The site on this Bacillus NUDIX hydrolase posed a problem of mixed chemistry. A helix and a neighbouring strand edge presented hydrophobic side chains among charged ones, so a binder had to cover nonpolar surface while leaving polar groups with partners or access to water.

Target sequence: MAMLYKKKVYAYITREKEGVMQLLVFTHRDVPKERIQIPGGIVRPEESLEAAILRKVMEETGLRHLYIERFIDDYIIYVKERQEYEKHHFFHMSLLTKVRDTWEHIVTKENQSATFCYEWVDIERGPALTGKQGEFIYRLLEGMYVK

Starting minibinder, 94 residues: MSKDKPKKQTGMFTLSDDDDKFLVELTRIEDDDGIRFIIVTITKPDGKRYTFYMIDDDNLEEIIELVKLLVRKRFGIDPKIIKEDLDKFEYFED

Predicted starting complex, target first:
């Protein structure tokens, strides 16, 4: 039986500042009390996962000087409203150059725009991300210390 | 309905750390939306190969500096580029 997936990608983007490993997160400017999120989105038809996460990161953050460290893991969920499965793929990405502590980035799609407000959070404090986006944060700690 | 194949350019250069040489292969790929990225394949002196993905830049000197930063971060060295290979790198083929 073939299972059809909508594919999504997410980026755990990290930096080290003053010995602290930090994760890049955002909220939408006009959505009060929103839980923090990580950049990501839908993989296009015939697009590789790596191409997709590089594209989404550039689109949603404006960052360009980073690379994919590794694939972390994935999970599958069923979306009842659309009667379809989604496969969510998580990548670790590292910065090559210094990046600001905070910034806003305007994301425009289909004649609508949203302002994403970026900041960094300490990974070891176990940040509470929206939905299941934080499912594999613990693997970042394992990879960094075992390396 | 068929789309053209992604455009692809490949180049090579060498980084040195003392007597050790790291062969760097860059493959520039442009997708159908015009998004360009680079596959960086690094061969260490022991022959092991590592592949990384990064966003492209129009400036070759910037790409080389980013690769040097990647090598420093990933392998813990501060390499130098062999300038003679840099001159040859300017002959990317379409």
């Amino acid at each position: 039986m073939a299972m059809l997936y909508k594919k999504k990608v997410y980026a755990y983007i990290t930096r080290e500042k003053e010995g602290v490993m930090q994760l890049l997160v955002f909220t939408h400017r006009d959505v009060p009390k929103e839980r923090i999120q990580i950049p990501g989105g839908i993989v296009r038809p015939e697009e590789s996962l790596e191409a997709a996460i590089l594209r989404k990161v550039m689109e949603e953050t404006g960052l360009r000087h980073l690379y994919i460290e590794r694939f972390i893991d994935d999970y599958i969920i069923y979306v009842k409203e659309r009667q379809e499965y989604e496969k969510h793929h998580f990548f670790h990405m590292s910065l090559l150059t210094k990046v600001r502590d905070t910034w806003e980035h305007i994301v425009t799609k289909e004649n609508q725009s949203a302002t994403f407000c970026y900041e960094w959070v300490d990974i070891e404090r176990g940040p509470a991300l929206t939905g299941k986006q934080g499912e594999f944060i613990y693997r970042l700690l394992e990879g960094m210390y075992v390396k | 309905m068929s789309k053209d194949k992604p455009k692809k350019q490949t180049g090579m250069f060498t980084l040195s750390d003392d007597d050790d040489k790291f062969l760097v292969e860059l493959t520039r790929i442009e997708d159908d939306d015009g998004i360009r990225f680079i596959i960086v394949t690094i061969t260490k002196p022991d022959g092991k190969r590592y592949t990384f993905y990064m966003i492209d830049d129009d400036n070759l000197e910037e790409i080389i500096e980013l690769v040097k930063l990647l090598v420093r971060k990933r392998f813990g060295i501060d390499p130098k580029i062999i300038k003679e290979d840099l001159d040859k790198f300017e002959y990317f083929e379409d």

All structures and effects described here were computational predictions, evaluated at the interface, and none was measured. Each mutant was built from the best design so far, called the reference, and compared with it. Changed residues always belong to the binder, and their contact partners to the target.

## Mutant 1

Isoleucine 35 was changed to threonine, leucine 66 to tyrosine and leucine 69 to tyrosine. Ile35 had rested against the target's Arg55 and Met58, Leu66 against His65 and Leu96, and Leu69 against Leu96.

Predicted affinity fell. Both tyrosines kept their partners and Tyr66 hydrogen-bonded to His65, but Thr35 only grazed Arg55, and binder Asp56 lost its backbone hydrogen bond to Arg64. Poorer coverage of the target helix may have contributed.

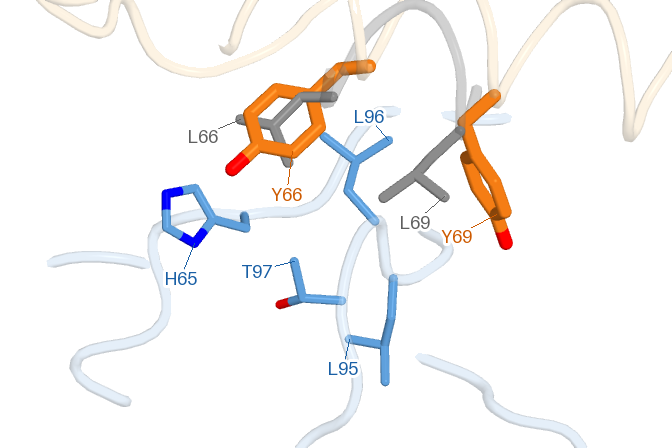
Leucines 66 and 69 to tyrosine, with old side chains gray, new ones orange, and target residues, including His65 and Leu96, blue. Here and below, any dashes link polar atoms that lie close in one sampled model; the text follows the consensus of the predictions, so the two can differ.

## Mutant 2

This mutant changed lysine 3 to leucine, phenylalanine 52 to methionine and leucine 66 to aspartate. Lys3 had no lasting contact, Phe52 lay against Tyr67, and Leu66 against His65 and Leu96.

The modelled interaction got weaker. The packing partners remained and Asp66 added a hydrogen bond to His65, so contacts alone did not explain this. A carboxylate beside Leu96 may have been costly to strip of water.

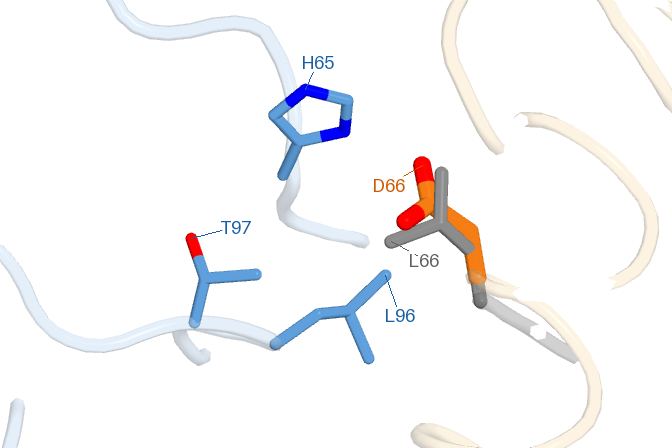
Leucine 66 to aspartate, near target His65, Leu96 and Thr97.

## Mutant 3

In the binder helix, glutamate 62 went to threonine, leucine 70 to lysine and arginine 74 to glutamine. Glu62 had brushed His65, Leu70 had covered Tyr67 and Leu96, and Arg74 had formed a salt bridge with Glu69.

Predicted affinity decreased sharply, and the binder could not be placed reliably. A charge at hydrophobic position 70 was a plausible cause, though it was not tested alone.

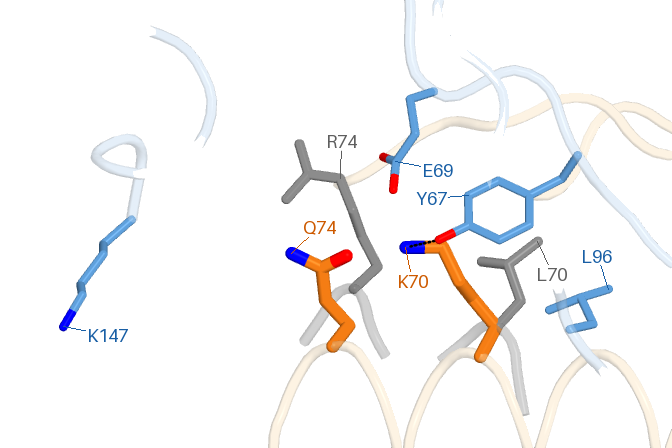
Leucine 70 to lysine and arginine 74 to glutamine, near target Tyr67, Glu69 and Leu96.

## Mutant 4

The changes were aspartate 57 to threonine, leucine 66 to phenylalanine and lysine 73 to arginine. Asp57 had no stable partner, Leu66 touched His65 and Leu96, and Lys73 lay along Tyr67.

The set was predicted to be very harmful. Phe66 kept its partners, but Arg73 only skimmed Tyr67, Ser94 and Leu95. Binder Leu69 and Leu70 lost Leu96, and Ile35 lost Arg55, suggesting that the bulkier side chains had shifted the binder.

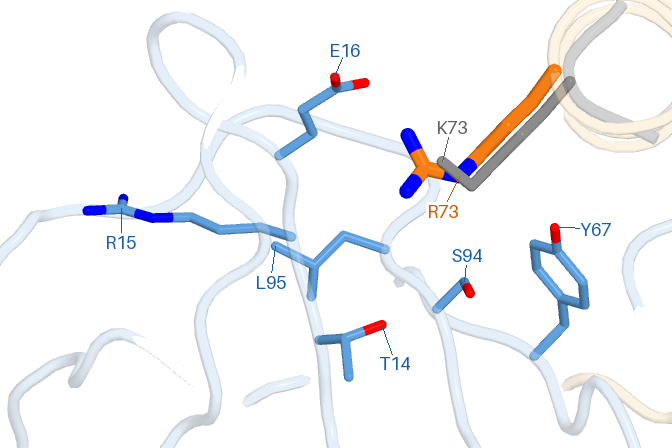
Lysine 73 to arginine, near target Tyr67, Ser94 and Leu95.

## Mutant 5

Methionine 54 was changed to glutamate, aspartate 56 to tyrosine and leucine 69 to phenylalanine. Met54 had touched Tyr67, Asp56 had made a backbone hydrogen bond to Arg64, and Leu69 had met Leu96.

Predicted affinity fell steeply, and no dependable arrangement of the complex emerged. Glutamate may have been a poor neighbour for the Tyr67 ring, although the other changes could have contributed.

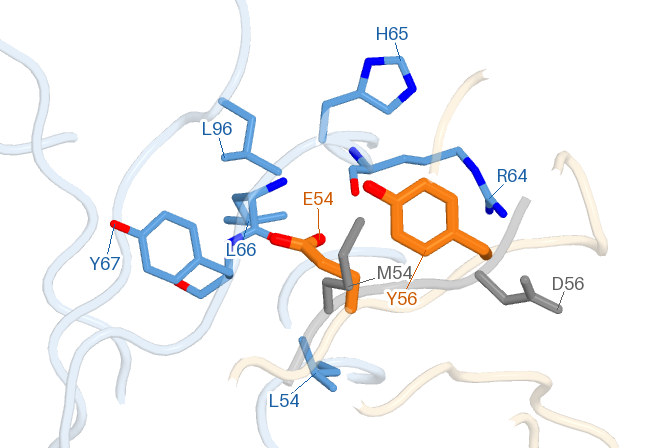
Methionine 54 to glutamate and aspartate 56 to tyrosine, overlaid on the reference pose near target Arg64 and Tyr67.

## Mutant 6

Here leucine 69 went to isoleucine, leucine 70 to serine and lysine 73 to leucine. Both leucines had contacted Leu96, while Leu70 and Lys73 shared Tyr67.

The modelled interaction got much weaker, with the binder's position left uncertain. As in mutant 3, position 70 had become polar, which hinted that it needed a hydrophobic side chain.

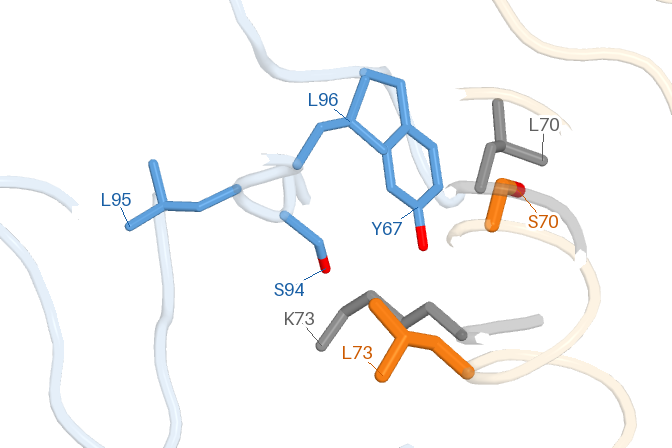
Lysine 73 to leucine and leucine 70 to serine, near target Tyr67 and Leu96.

## Mutant 7

This mutant changed aspartate 4 to lysine, aspartate 33 to tyrosine and phenylalanine 52 to tyrosine. Asp4 had no regular contact, Asp33 formed a salt bridge with Arg44, and Phe52 touched Tyr67.

Predicted affinity rose, and the mutant became the reference. Tyr33 lay against Arg44 and Glu47 and hydrogen-bonded to the Pro45 backbone. Tyr52 kept Tyr67, and binder Arg74 added packing against Glu69. Broader contact with the target loop may have outweighed the lost salt bridge.

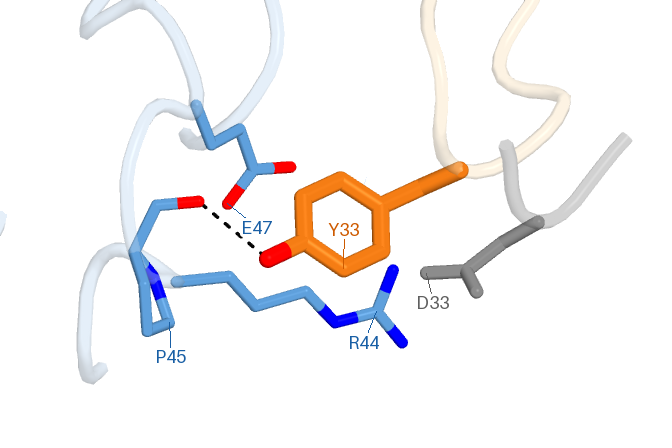
Aspartate 33 to tyrosine, near target Arg44, Pro45 and Glu47.

## Mutant 8

The changes were phenylalanine 37 to tyrosine, methionine 54 to isoleucine and leucine 70 to valine. Phe37 had covered Ala51 and Leu54, Met54 had touched Tyr67, and Leu70 both Tyr67 and Leu96.

They were predicted to be harmless but were not kept. All three retained their partners, although binder Asp56 lost its backbone bond to Arg64. Preserving nonpolar surface apparently sufficed.

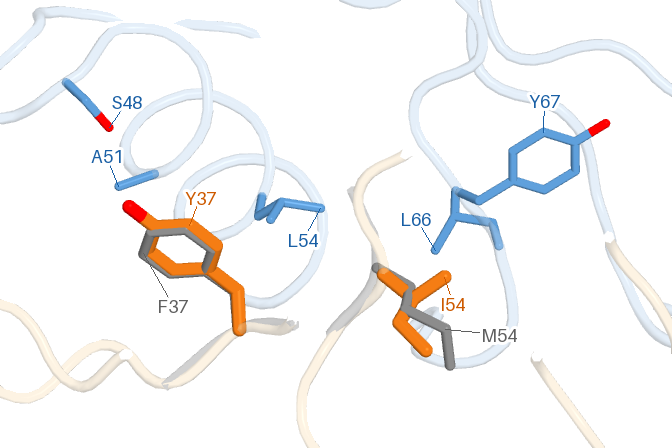
Phenylalanine 37 to tyrosine and methionine 54 to isoleucine, near target Ala51, Leu54 and Tyr67.

## Mutant 9

Isoleucine 35 went to valine, tyrosine 53 to phenylalanine and phenylalanine 75 to tyrosine. Ile35 had touched Arg55, and Phe75 nothing consistently. Tyr53 had contacted Glu50 and Ile68, pairing with the latter backbone to backbone.

Predicted affinity was essentially unchanged, and the reference stood. Val35 touched Ala51 and Arg55, and Phe53 preserved the tyrosine's contacts, suggesting that its hydroxyl was dispensable.

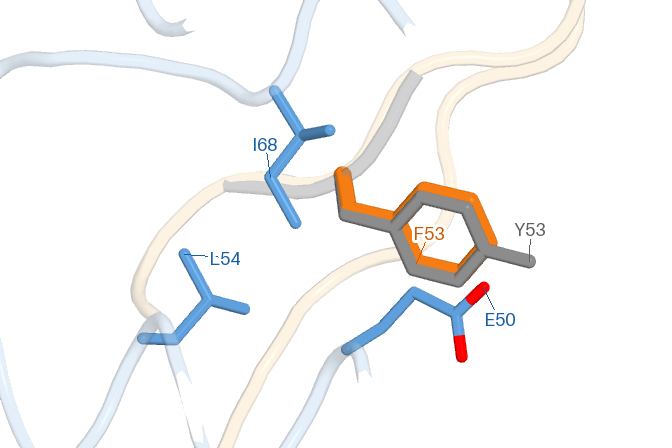
Tyrosine 53 to phenylalanine, near target Glu50, Leu54 and Ile68.

## Mutant 10

Isoleucine 35 was changed to phenylalanine, phenylalanine 37 to tyrosine and arginine 74 to glutamine. Ile35 had touched Arg55, and Phe37 Ala51 and Leu54. Arg74 had lain against Tyr67 and formed a salt bridge with Glu69.

The modelled interaction got stronger, and all three changes were carried forward. Phe35 spanned Ala51, Leu54, Arg55 and Met58, Tyr37 kept its partners, and Gln74 hydrogen-bonded to Tyr67 and Glu69. Fuller helix coverage, the amide's bonds, or both could have been responsible.

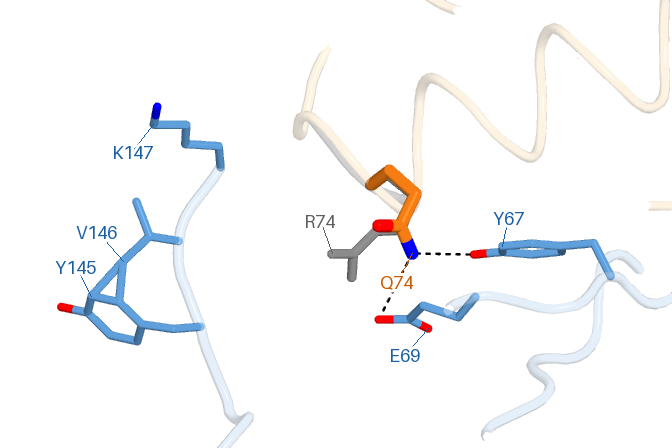
Arginine 74 to glutamine, near target Tyr67, Glu69 and Lys147.

## Mutant 11

This mutant changed arginine 49 to serine, methionine 54 to isoleucine and leucine 70 to valine. Arg49 had no settled contact, Met54 touched Tyr67, and Leu70 touched Tyr67 and Leu96.

Predicted affinity held level, so the reference remained. Ile54 and Val70 kept those contacts, and binder Tyr37 gained a hydrogen bond to Ser48. Branched aliphatic residues again seemed adequate.

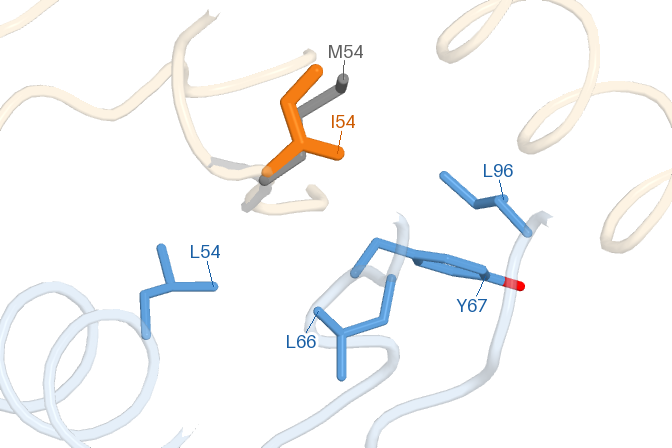
Methionine 54 to isoleucine, near target Leu54, Leu66, Tyr67 and Leu96.

## Mutant 12

Aspartate 32 went to lysine, methionine 54 to isoleucine and aspartate 78 to glutamate. Only Met54 had a persistent partner, Tyr67.

The set was expected neither to help nor to hurt, and was dropped. Ile54 kept Tyr67, while Lys32 formed a salt bridge with Glu46. Ion pairs exposed to water often contribute little, which may have applied here.

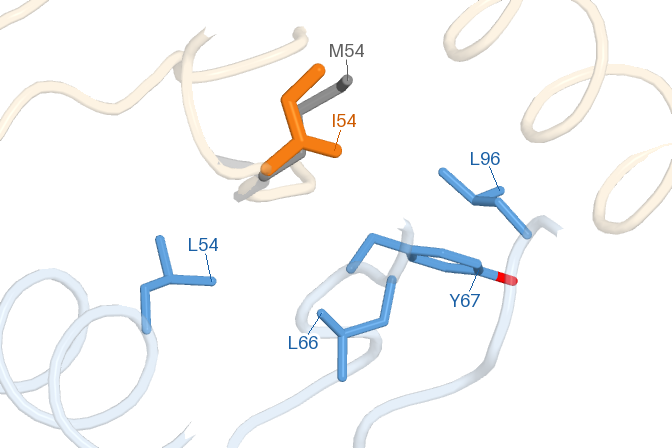
Methionine 54 to isoleucine, with target Tyr67 and nearby leucines.

## Mutant 13

The changes were tyrosine 33 to aspartate, lysine 44 to tryptophan and glutamine 74 to glycine. Tyr33 had engaged Arg44, Pro45 and Glu47, Gln74 had bonded to Tyr67 and Glu69, and Lys44 had no steady partner.

Predicted affinity decreased. Asp33 recovered its salt bridge with Arg44, but Gly74 made no lasting contact. Binder Phe35, Tyr52 and Leu69 lost Ala51, Glu69 and Leu96, respectively. Glycine may have loosened the binder helix as well as removing hydrogen bonds.

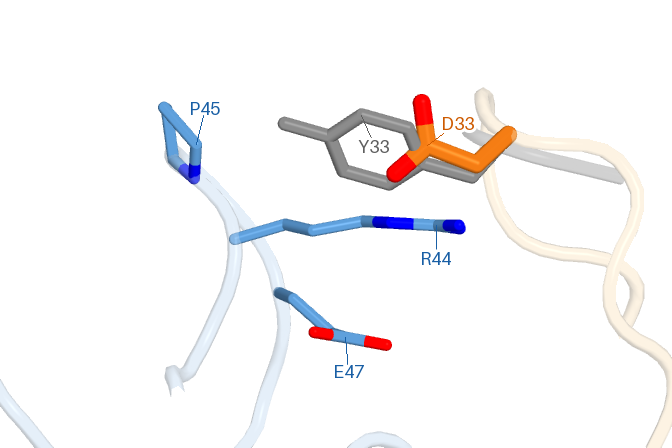
Tyrosine 33 to aspartate, near target Arg44, Pro45 and Glu47.

## Mutant 14

Aspartate 31 was changed to glutamine, tyrosine 33 to glycine and lysine 73 to tyrosine. Asp31 had sat near the like-charged Glu47, Tyr33 against the Arg44 loop, and Lys73 against Tyr67 and Ser94.

The modelled interaction was about as strong as before, and the reference stayed. Gly33 lost the loop, but Gln31 hydrogen-bonded to Glu47 and Tyr73 to the Leu96 backbone. Gains and losses may have cancelled.

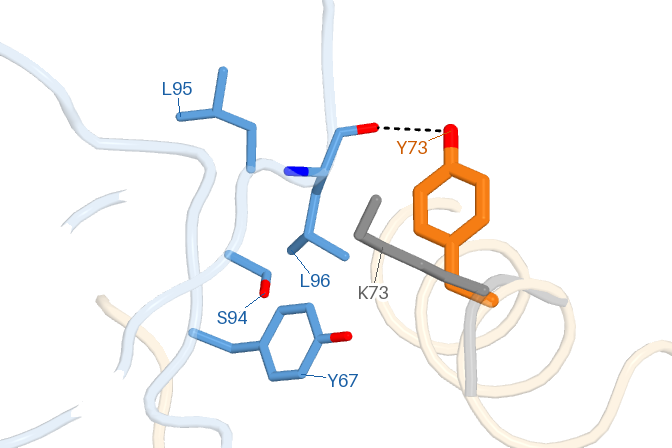
Lysine 73 to tyrosine, near target Tyr67, Ser94 and Leu96.

## Mutant 15

Here tyrosine 37 went to aspartate, glutamate 62 to tyrosine and lysine 73 to glutamine. Tyr37 had covered Ala51 and Leu54, Glu62 had grazed His65, and Lys73 had touched Tyr67 and Ser94.

The combination was predicted to be harmless but was not adopted. Asp37 retained only Leu54, and binder Leu69 and Leu70 lost Leu96. New hydrogen bonds perhaps compensated, linking Tyr62 to His65, Gln73 to Tyr67 and the Leu95 backbone, and binder Gln74 to Lys147.

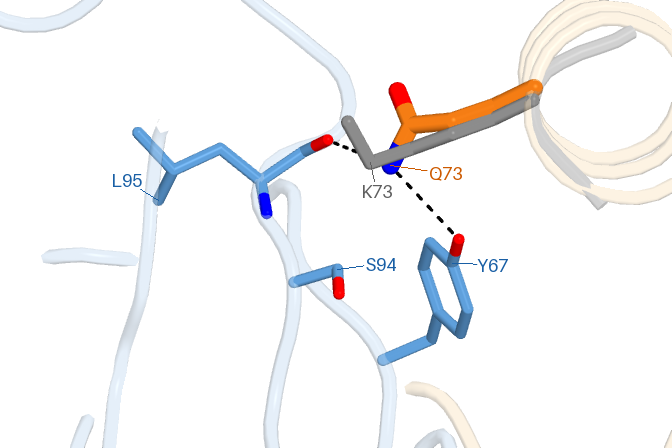
Lysine 73 to glutamine, near target Tyr67, Ser94 and Leu95.

## Mutant 16

This mutant changed glutamate 62 to arginine, leucine 69 to phenylalanine and glutamine 74 to asparagine. Glu62 had brushed His65, Leu69 had met Leu96, and Gln74 had bridged Tyr67 and Glu69.

Predicted affinity scarcely moved, leaving the reference in place. Arg62 lay against His65 and Phe69 against Leu96, while the shorter Asn74 bonded only to Tyr67 and binder Lys73 lost its packing. The closer His65 contact may have offset these losses.

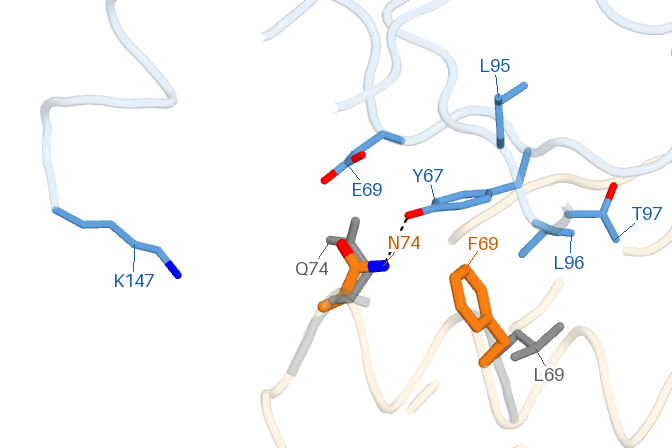
Glutamine 74 to asparagine and leucine 69 to phenylalanine, near target Tyr67, Glu69 and Leu96.

## Mutant 17

Aspartate 31 went to glycine, isoleucine 55 to valine and leucine 66 to phenylalanine. Asp31 had been near Glu47, Ile55 had reached Leu54, Met58 and Arg64, and Leu66 had touched His65 and Leu96.

These changes were expected to hurt greatly. Val55 reached only Leu54, and binder Tyr33, Phe35 and Tyr52 each lost some packing. Phe66 kept its partners but had also featured in mutant 4, so both its bulk and the shortening at 55 were suspect.

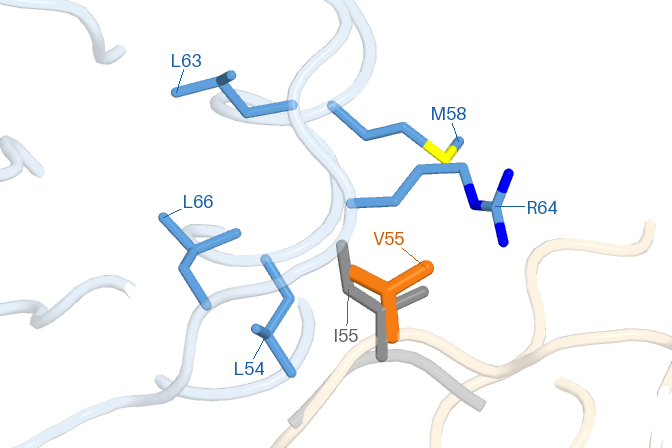
Isoleucine 55 to valine, near target Leu54, Met58 and Arg64.

## Mutant 18

The changes were isoleucine 55 to leucine, leucine 70 to isoleucine and aspartate 87 to serine. Ile55 had contacted Leu54, Met58 and Arg64, Leu70 had covered Tyr67 and Leu96, and Asp87 had no stable partner.

Predicted affinity stayed about the same, and the reference was retained. Leu55 and Ile70 kept their partners, probably because size and hydrophobicity were conserved. Binder Tyr37 gained a hydrogen bond to Ser48, while Phe35 lost Met58.

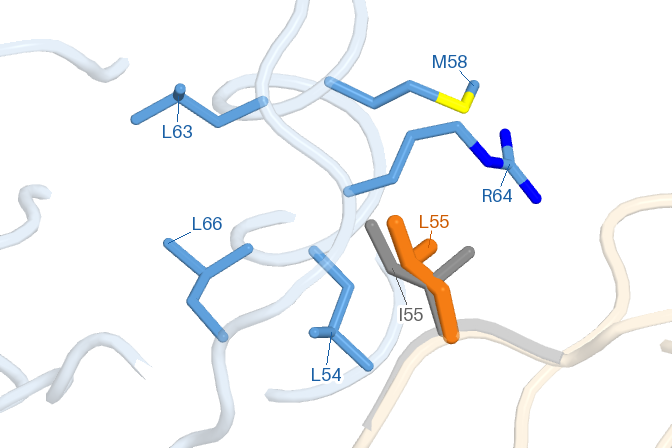
Isoleucine 55 to leucine, near target Leu54, Met58 and Arg64.

## What the predictions favored

Mutant 10 was the best design, with predicted affinity far above that of the start. It carried Lys4, Tyr33 and Tyr52 from mutant 7, plus Phe35, Tyr37 and Gln74.

Final sequence: MSKKKPKKQTGMFTLSDDDDKFLVELTRIEDDYGFRYIIVTITKPDGKRYTYYMIDDDNLEEIIELVKLLVRKQFGIDPKIIKEDLDKFEYFED

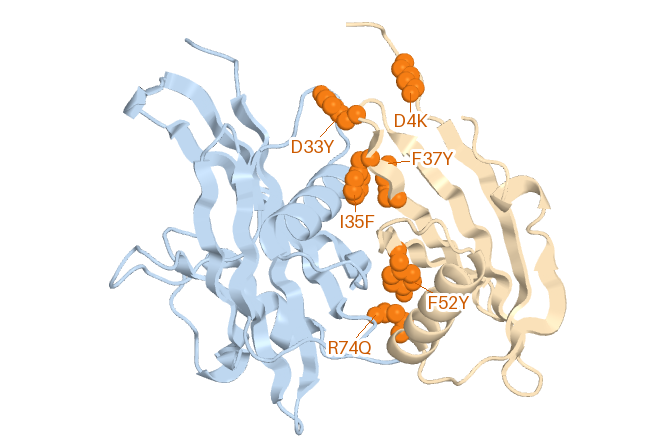
The final complex, with the target pale blue, the binder pale orange and side chains that differ from the start as orange spheres.

Because changes always came in threes, individual preferences remained inferences. The predictions favored a binder strand paired with target Ile68 through position 53, where tyrosine or phenylalanine served. Against the target helix, they favored phenylalanine at 35 and isoleucine or leucine at 55, with more latitude at 37. Around target His65, Tyr67 and Leu96, they favored an aromatic ring at 52, methionine or isoleucine at 54, leucine at 66 and an aliphatic residue at 70. At the polar rim, the preferred design used neutral hydrogen-bonding residues, Tyr33 and Gln74, although Tyr33 could be spared when contacts formed elsewhere.

The changes to avoid were those seen only when predicted affinity fell, notably a polar residue at 70, glutamate at 54, threonine at 35, valine at 55, glycine at 74, and an aromatic or acidic replacement for binder Leu66.